# Interface mutations in a minibinder against an Spx/MgsR family regulator

Target, an Spx/MgsR family transcriptional regulator from Eubacterium cellulosolvens: MVKVYCDSECSTCRKALNWLDENRIDYTVIDIRENHPDEWTLRRWRKKSGLPLQRFFNTSSRRYREMGLSKKLQGMSEKEMYKLLASDGMLVSRPLVVTDHSVLAGFREAEWMNGEFDYLS

Starting binder, 77 residues: MKKYTREEVIELYKEILAELEKESDPSPDDKVLKSQLLFFAKVMDSEDEEDKEFGHRRLERLINKYKRRAEERKKSQ

A model of the two together, with the target as the first chain:
């Protein structure tokens, strides 16, 4: 099962969904604004992804810039980072792909091409 | 899978949403279907023709899925 957490008004998210269709990967889309992950979920996703926690922040968002997170994250504990991400879905990277085997953060085509997806036959 | 015009898709997804709203205790599958219909309706409402076509295709697939599930329910009655 492939779940894609994304924002219908985000052009990068729309590009990513189209990429999945072109590659015949079946997925369920989840609106991240209505269904943002809690701290427990983020901890599980981070472990599954093998990525640094910073990859889970939406660096292009107005909220990210207004909070000065590019500098503040350098002094922030991971515990604080999880709480911050869980507090505001607008801060969470999108698209986020969650599969049985992996988690992908942001649309990075090279990473997605190496992803383990269940393709439609 | 049945193909629909853009106008037909718009009418049908709205009818399905109205039907789903009647349920006082929607199933998890119906909640997911509703959220996906709303998501791709927004995509189709874009001024970009590629987005409109993408939203159209996805809504069409969801409509076909709903109609198949409705037929399966009739067979199990």
């Amino acid at each position: 099962m492939v779940k894609v957490y994304c924002d219908s008004e985000c052009s990068t998210c729309r590009k990513a969904l189209n990429w999945l269709d072109e590659n015949r990967i079946d997925y369920t889309v989840i609106d991240i604004r209505e269904n943002h992950p809690d701290e427990w979920t983020l901890r599980r996703w981070r472990k599954k992804s093998g990525l640094p926690l910073q990859r889970f922040f939406n660096t292009s968002s107005r909220r990210y810039r207004e909070m000065g997170l590019s500098k503040k994250l350098q002094g922030m504990s991971e515990k604080e980072m999880y709480k911050l991400l869980a507090s505001d879905g607008m801060l969470v990277s999108r698209p986020l792909v969650v599969t049985d085997h992996s988690v992908l953060a942001g649309f990075r085509e090279a990473e997605w091409m190496n992803g383990e997806f269940d393709y439609l036959s | 899978m049945k193909k629909y015009t853009r106008e037909e898709v718009i009418e049908l997804y709205k009818e399905i949403l109205a039907e789903l709203e009647k349920e006082s205790d929607p199933s998890p599958d119906d909640k997911v279907l509703k959220s996906q219909l709303l998501f791709f309706a927004k995509v189709m409402d874009s001024e970009d023709e590629e987005d409109k076509e993408f939203g159209h295709r996805r809504l069409e697939r969801l409509i076909n899925k709903y109609k198949r599930r409705a037929e399966e329910r009739k067979k199990s009655q």

The target site comprised a hydrophobic patch (L17, Y27 and V29), bordered by the C6–E9 segment, the helix residues R14 and N18, and the acidic D21 and D26. The binder faced it with helices 2 and 3. All structures and binding changes here were computational predictions, not experimental observations.

Each candidate was made from, and compared with, the incumbent, the best design up to that point. Residues below belong to the binder unless marked as the target's.

## The hydrophobic patch and its rim

F39L+R57I was expected to reduce affinity, and no reliable binding mode emerged. F39 had rested against target C6, D7, S8, L17, V29 and D31, while R57 had hydrogen-bonded to target N18. Leucine may have covered that broad surface poorly, and isoleucine's side chain could form no hydrogen bond.

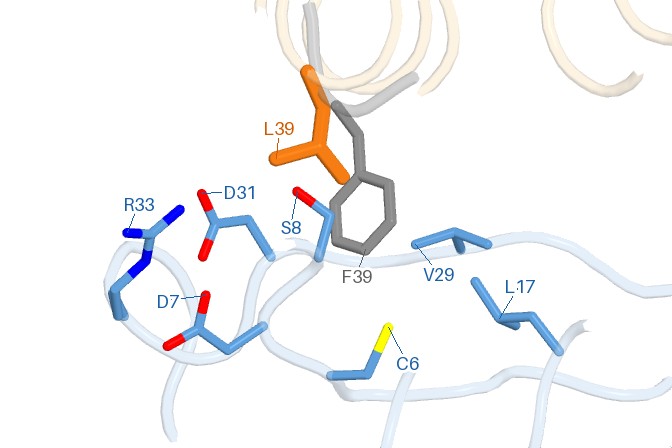
F39L near target C6, S8, L17 and V29, with the old side chain gray, the new one orange and target residues blue. Each close-up shows one of several predicted models, with close polar atoms joined by dashes; the discussion ignores those that don't recur across predictions.

With Q36D+F54T+R57H+R58L, computed binding went down sharply, and the binder's placement was uncertain. Plausible costs included the Q36 hydrogen bond to the target V29 backbone, F54 packing against target L17 and N18, and the R58 salt bridge to target D21.

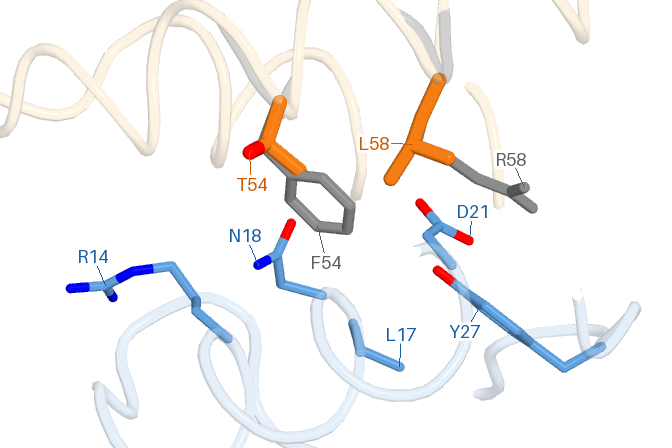
F54T and R58L, overlaid on the earlier pose, near target L17, N18, D21 and Y27.

F54L+K75A was expected to enhance affinity greatly and became the incumbent. L54 kept the contacts with target L17 and N18 and added target R14, while new salt bridges joined R57 to target D21 and R58 to target D26. The smaller leucine may have let helix 3 settle better, although K75A, which made no lasting target contact, was not tested separately.

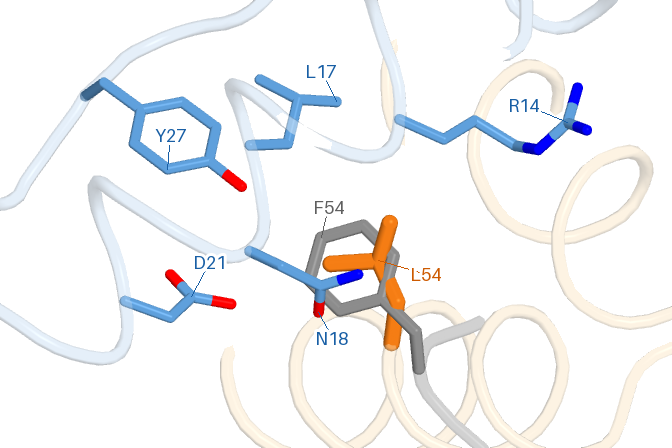
F54L beside target R14, L17 and N18.

Computed binding went down with K34L+V43L. V43 had touched target S8 and R14, whereas L43 kept only the latter, and R61 gained a salt bridge to target D21. Neither residue at position 34 engaged the target, and the contacts left the cause unclear.

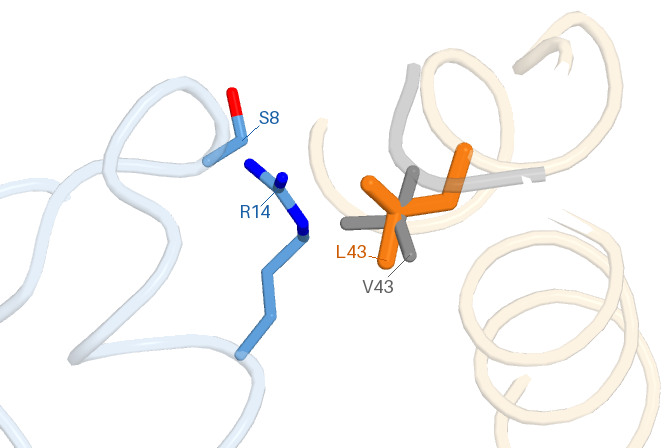
V43L beside target S8 and R14.

Q36F+L54Q+R57H+R58V was expected to reduce affinity greatly and gave no dependable complex. It put a polar amide where leucine had met target L17 and removed two arginines that had paired with the acidic rim, either of which could have contributed.

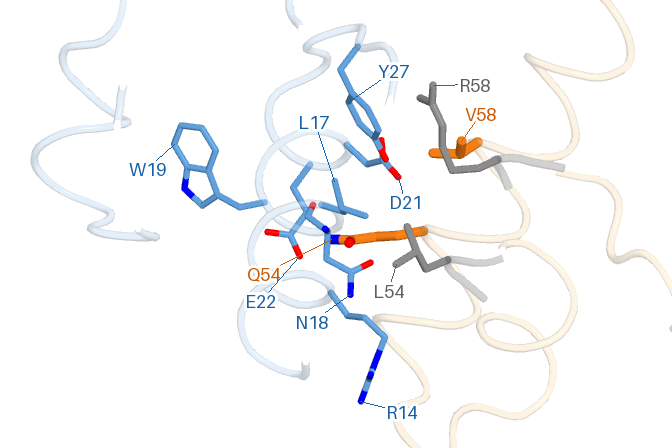
R58V and L54Q, overlaid on the earlier pose, near target L17, D21 and Y27.

For V32S+V43L+E50Q+H56Q, computed binding went up, and all four mutations were carried forward. L43 again touched target R14 but not S8, and L54 lost target N18. Positions 32 and 50 still only grazed target T28 and N18, respectively, and position 56 stayed out of contact. These contacts did not explain the gain, but V43L was evidently tolerated here.

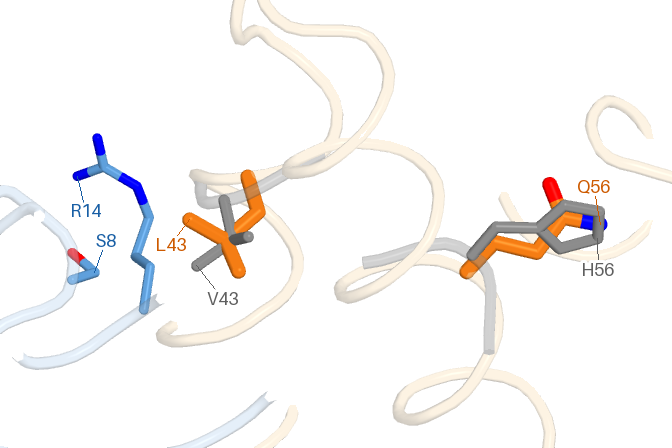
V43L and H56Q with target S8 and R14.

## Helix 2 against the target strand

F40M+R57N was expected to reduce affinity substantially. M40 retained target Y27 and V29 but lost L17, suggesting that a flexible chain covered the patch less well than a ring. The short, neutral N57 kept neither the hydrogen bond to target N18 nor the salt bridge to target D21.

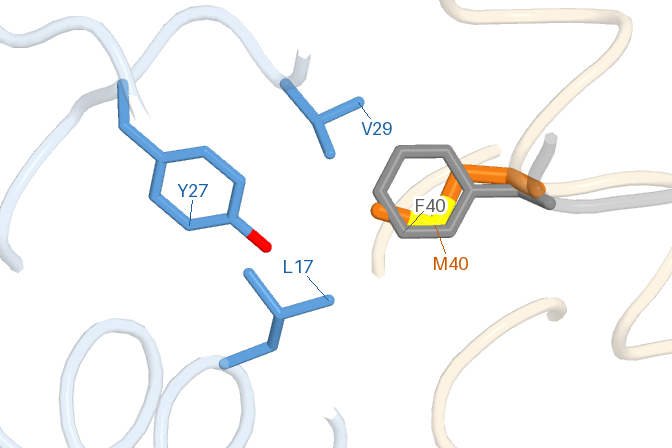
F40M beside target L17, Y27 and V29.

Computed binding went down steeply for F39Y+F40Y+R58E+R61K, which could not be placed reliably. The tyrosines added hydroxyls to rings that had lain against target L17 and V29, where burying a polar group may be costly. R58E also reversed a charge that had paired with target D26.

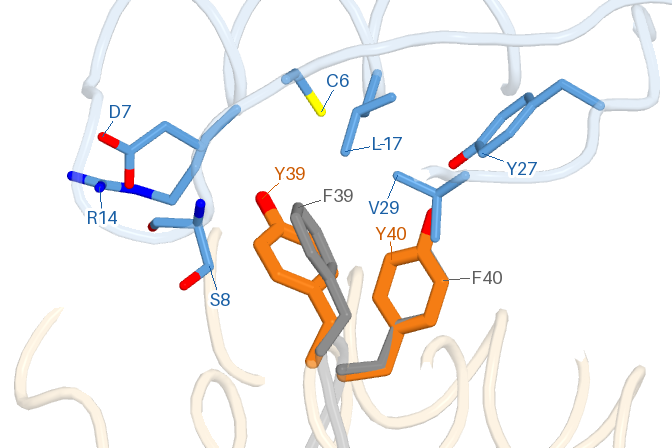
F39Y and F40Y, overlaid on the earlier pose, near target C6, L17, Y27 and V29.

Q36M+F40Y was expected to reduce affinity greatly, with no well-defined pose. Methionine lacked the amide through which Q36 could bond to the target V29 backbone, and tyrosine again brought a hydroxyl to a position facing the hydrophobic patch. Their effects could not be separated.

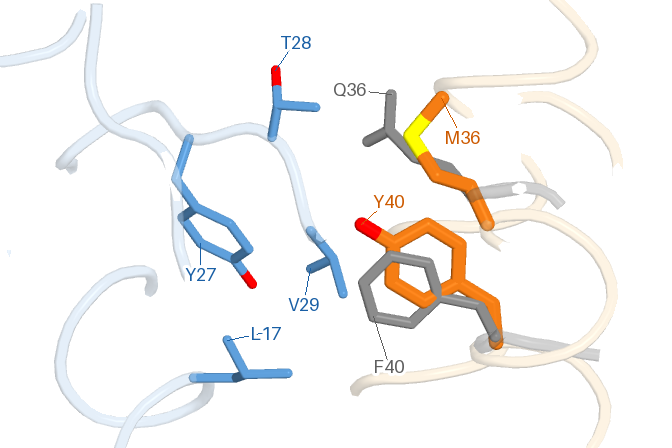
F40Y and Q36M near target L17, Y27, T28 and V29.

## The connecting loop and its flanking helices

With S46L+D51I, computed binding went up, giving a new incumbent. S46 had made no persistent contact, but L46 lay against target R14. I51 also packed there, giving up the aspartate's salt bridge. Nonpolar contact with the arginine's long side chain may have helped. Among other shifts, R58 gained a hydrogen bond to the target I25 backbone, while F40 lost target L17.

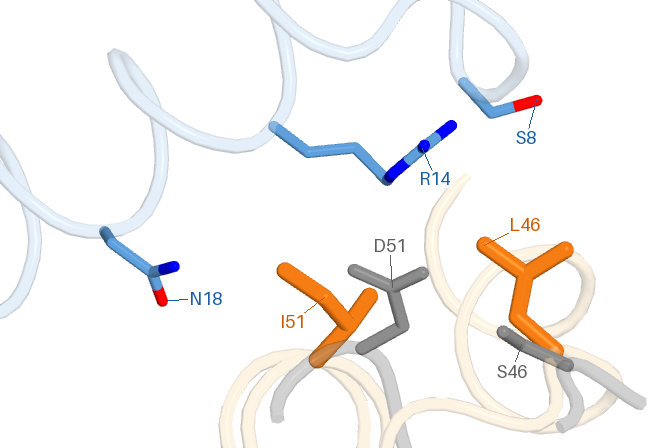
D51I and S46L near target S8, R14 and N18.

A large reduction in affinity was expected for Q36T+F40I+K42N+R58K, whose pose was unresolved. The shorter, branched residues at 36 and 40 may have fitted poorly around target V29. N42 could not preserve the salt bridge to target D31, and lysine offered fewer hydrogen-bonding groups than R58.

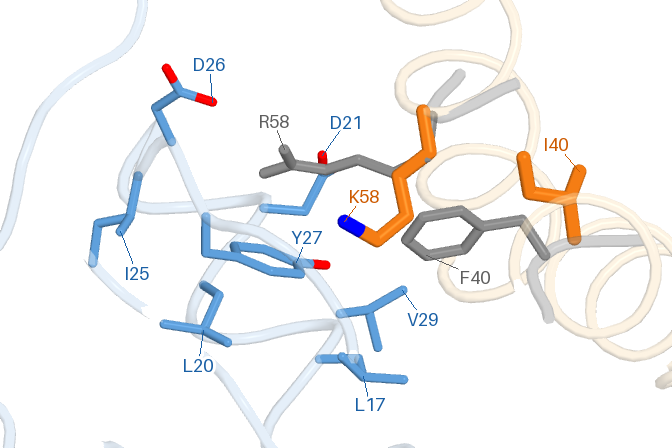
R58K and F40I, overlaid on the earlier pose, near target D21, I25, Y27 and V29.

L46A+I51D+L54Y+R58Y sent computed binding far down and left the docking uncertain. It trimmed the leucine beside target R14, returned an aromatic ring to position 54, and removed the charge that R58 had presented to target D21. Any of these might have mattered.

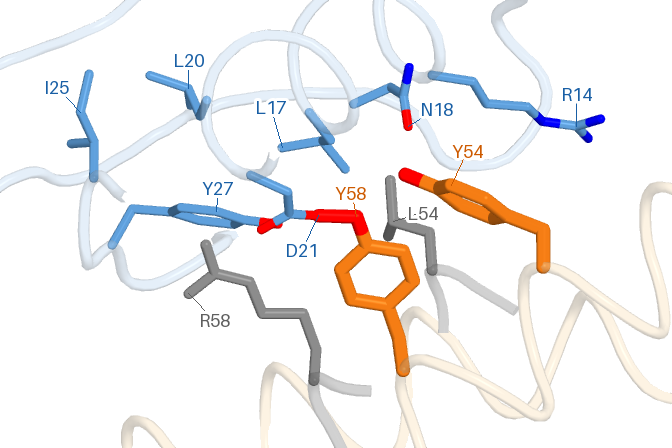
R58Y and L54Y near target L17, N18, D21 and Y27.

F39A+F40L+L54Q+R58K was expected to reduce affinity severely, and no trustworthy complex was obtained. Shrinking both phenylalanines and making position 54 polar probably stripped much of the nonpolar cover from target L17, Y27 and V29.

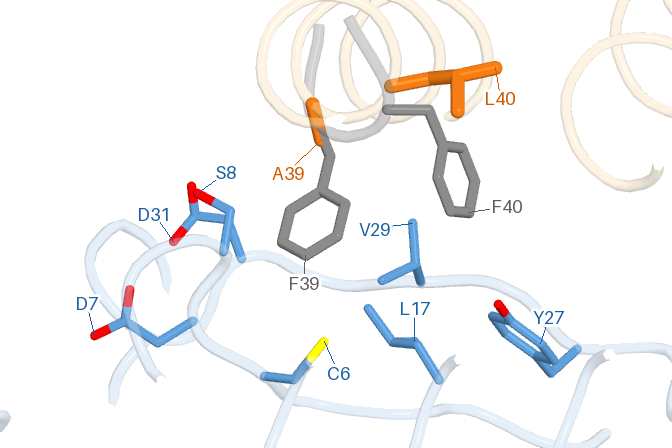
F39A and F40L, overlaid on the earlier pose, near target C6, L17, Y27 and V29.

Computed binding went down sharply with S32T+L43A. T32, like serine, only brushed target T28, while A43 lost the leucine's contact with target S8. Q50 and L54 also lost target N18, and R58 its bond to target I25, so a gap at position 43 may have altered how the binder sat.

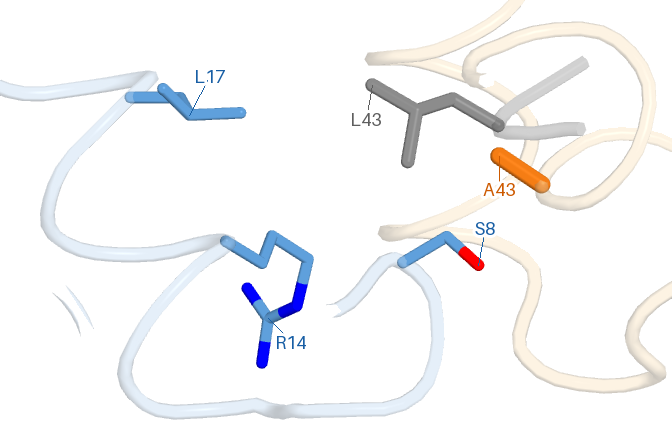
L43A near target S8, R14 and L17.

S32E+L43F+L46Q+I51V was expected to reduce affinity greatly. E32 packed against target T28, F43 reached target S8, R14 and L17, and V51 stayed on target R14. However, Q46 left the interface and F39 lost target L17. The ring at 43 may have crowded its neighbor, and the added contacts brought no net benefit.

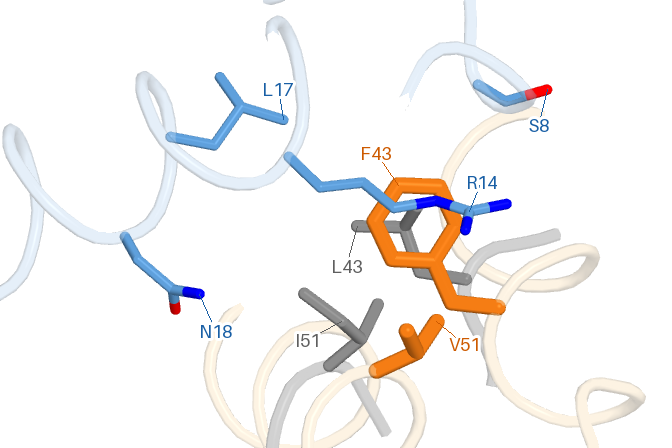
L43F and I51V near target S8, R14, L17 and N18.

## The polar borders of the site

For S32E+R58Q, computed binding went down. Q58 stayed against target Y27, but exchanged the salt bridge to target D21 for a hydrogen bond and lost the target I25 backbone. This suggested a role for arginine's charge and reach, although E32, again on target T28, could have contributed.

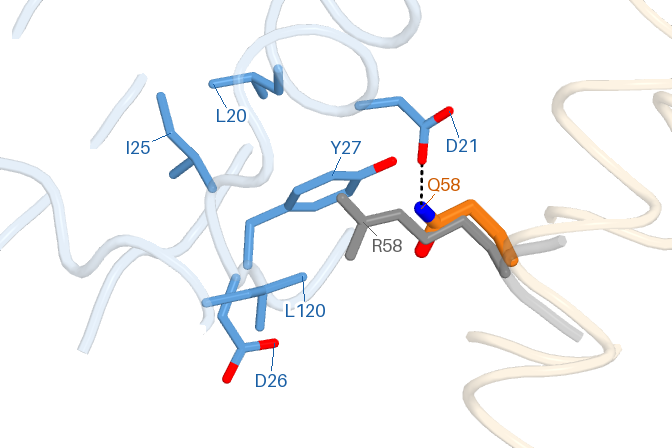
R58Q beside target D21, I25, D26 and Y27.

K34L+I51D was expected to reduce affinity. D51 restored the salt bridge to target R14, while R58 lost target I25 and R61 lost target L120. Position 34 remained out of contact, so any cost of K34L was presumably indirect.

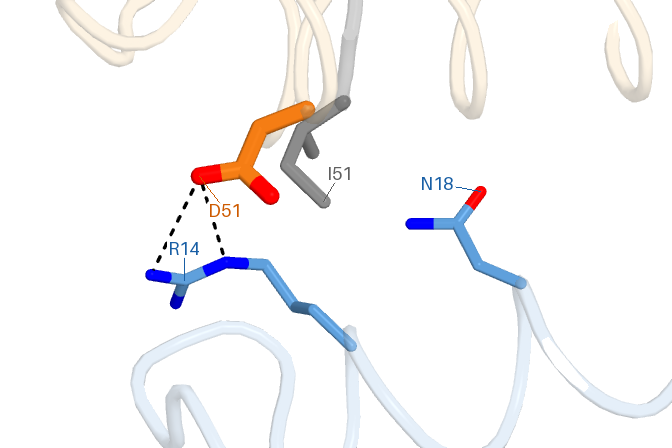
I51D beside target R14 and N18.

Computed binding went down with Q36A+L46F+Q50T+R61H. A36 lost the backbone hydrogen bond and scarcely reached target V29, and F46 met target E9 instead of R14. T50 lost target N18, and H61 only skimmed target D26. The decline may have reflected several weakened edge contacts.

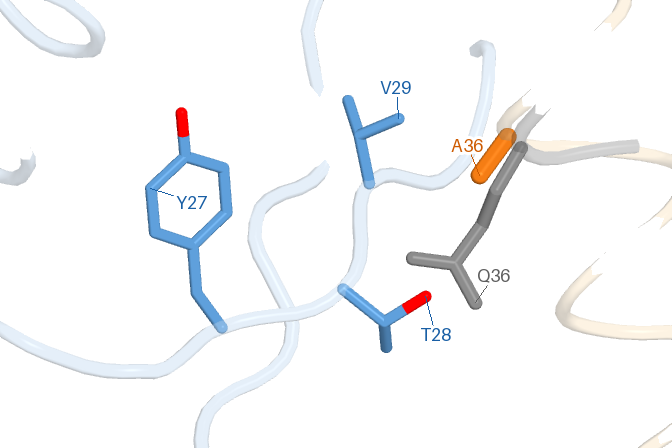
Q36A near target Y27, T28 and V29.

E47D+I51D left computed binding essentially unchanged. Position 47 made no lasting target contact, and D51 again formed a salt bridge with target R14. Aspartate and isoleucine thus seemed comparable at 51, hinting that S46L and K34L had mattered more in the earlier pairs involving this position.

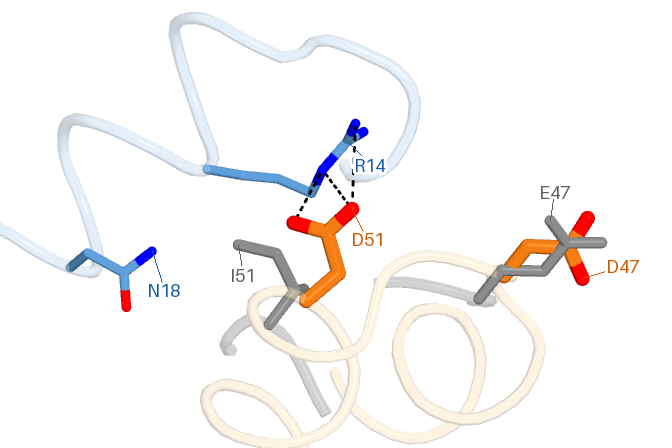
I51D and E47D with target R14 and N18.

## The interface as a whole

The best design overall carried V32S+V43L+S46L+E50Q+D51I+F54L+H56Q+K75A. Its interface was confidently modelled, and its predicted binding was far better than that of the starting binder.

Final sequence: MKKYTREEVIELYKEILAELEKESDPSPDDKSLKSQLLFFAKLMDLEDEQIKELGQRRLERLINKYKRRAEERKASQ

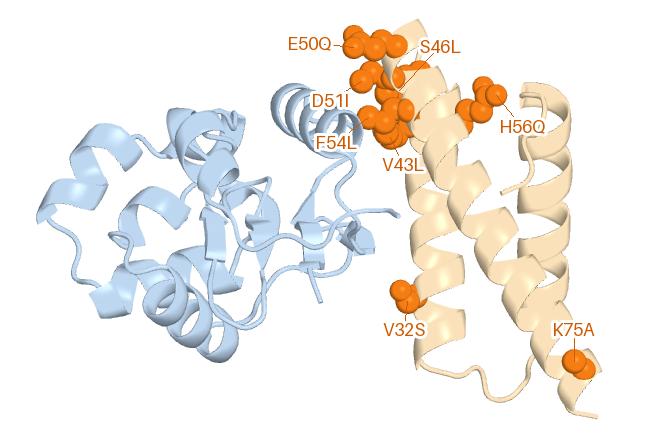
The final complex, with the target pale blue, the binder pale orange and side chains differing from the start as orange spheres.

The predictions favored a helix 2 with F39 and F40 covering the hydrophobic patch and Q36 bonding to the target V29 backbone. Around these, they favored leucine at 54 against target L17, leucine at 46 against target R14, and a medium aliphatic residue at 43. Position 51 accepted isoleucine or aspartate. At the rim, they favored R57 and R58 paired with target D21, and retained K42 opposite target D31.

Candidates with lower predicted affinity had shrunk or hydroxylated the phenylalanines, replaced Q36, R57 or R58, put alanine or phenylalanine at 43, made position 54 polar, or carried K34L. Because every mutation came with others, these are inferred changes to avoid. Overall, the predictions favored closely fitted nonpolar side chains, flanked by a backbone hydrogen bond on one side and arginines on the other.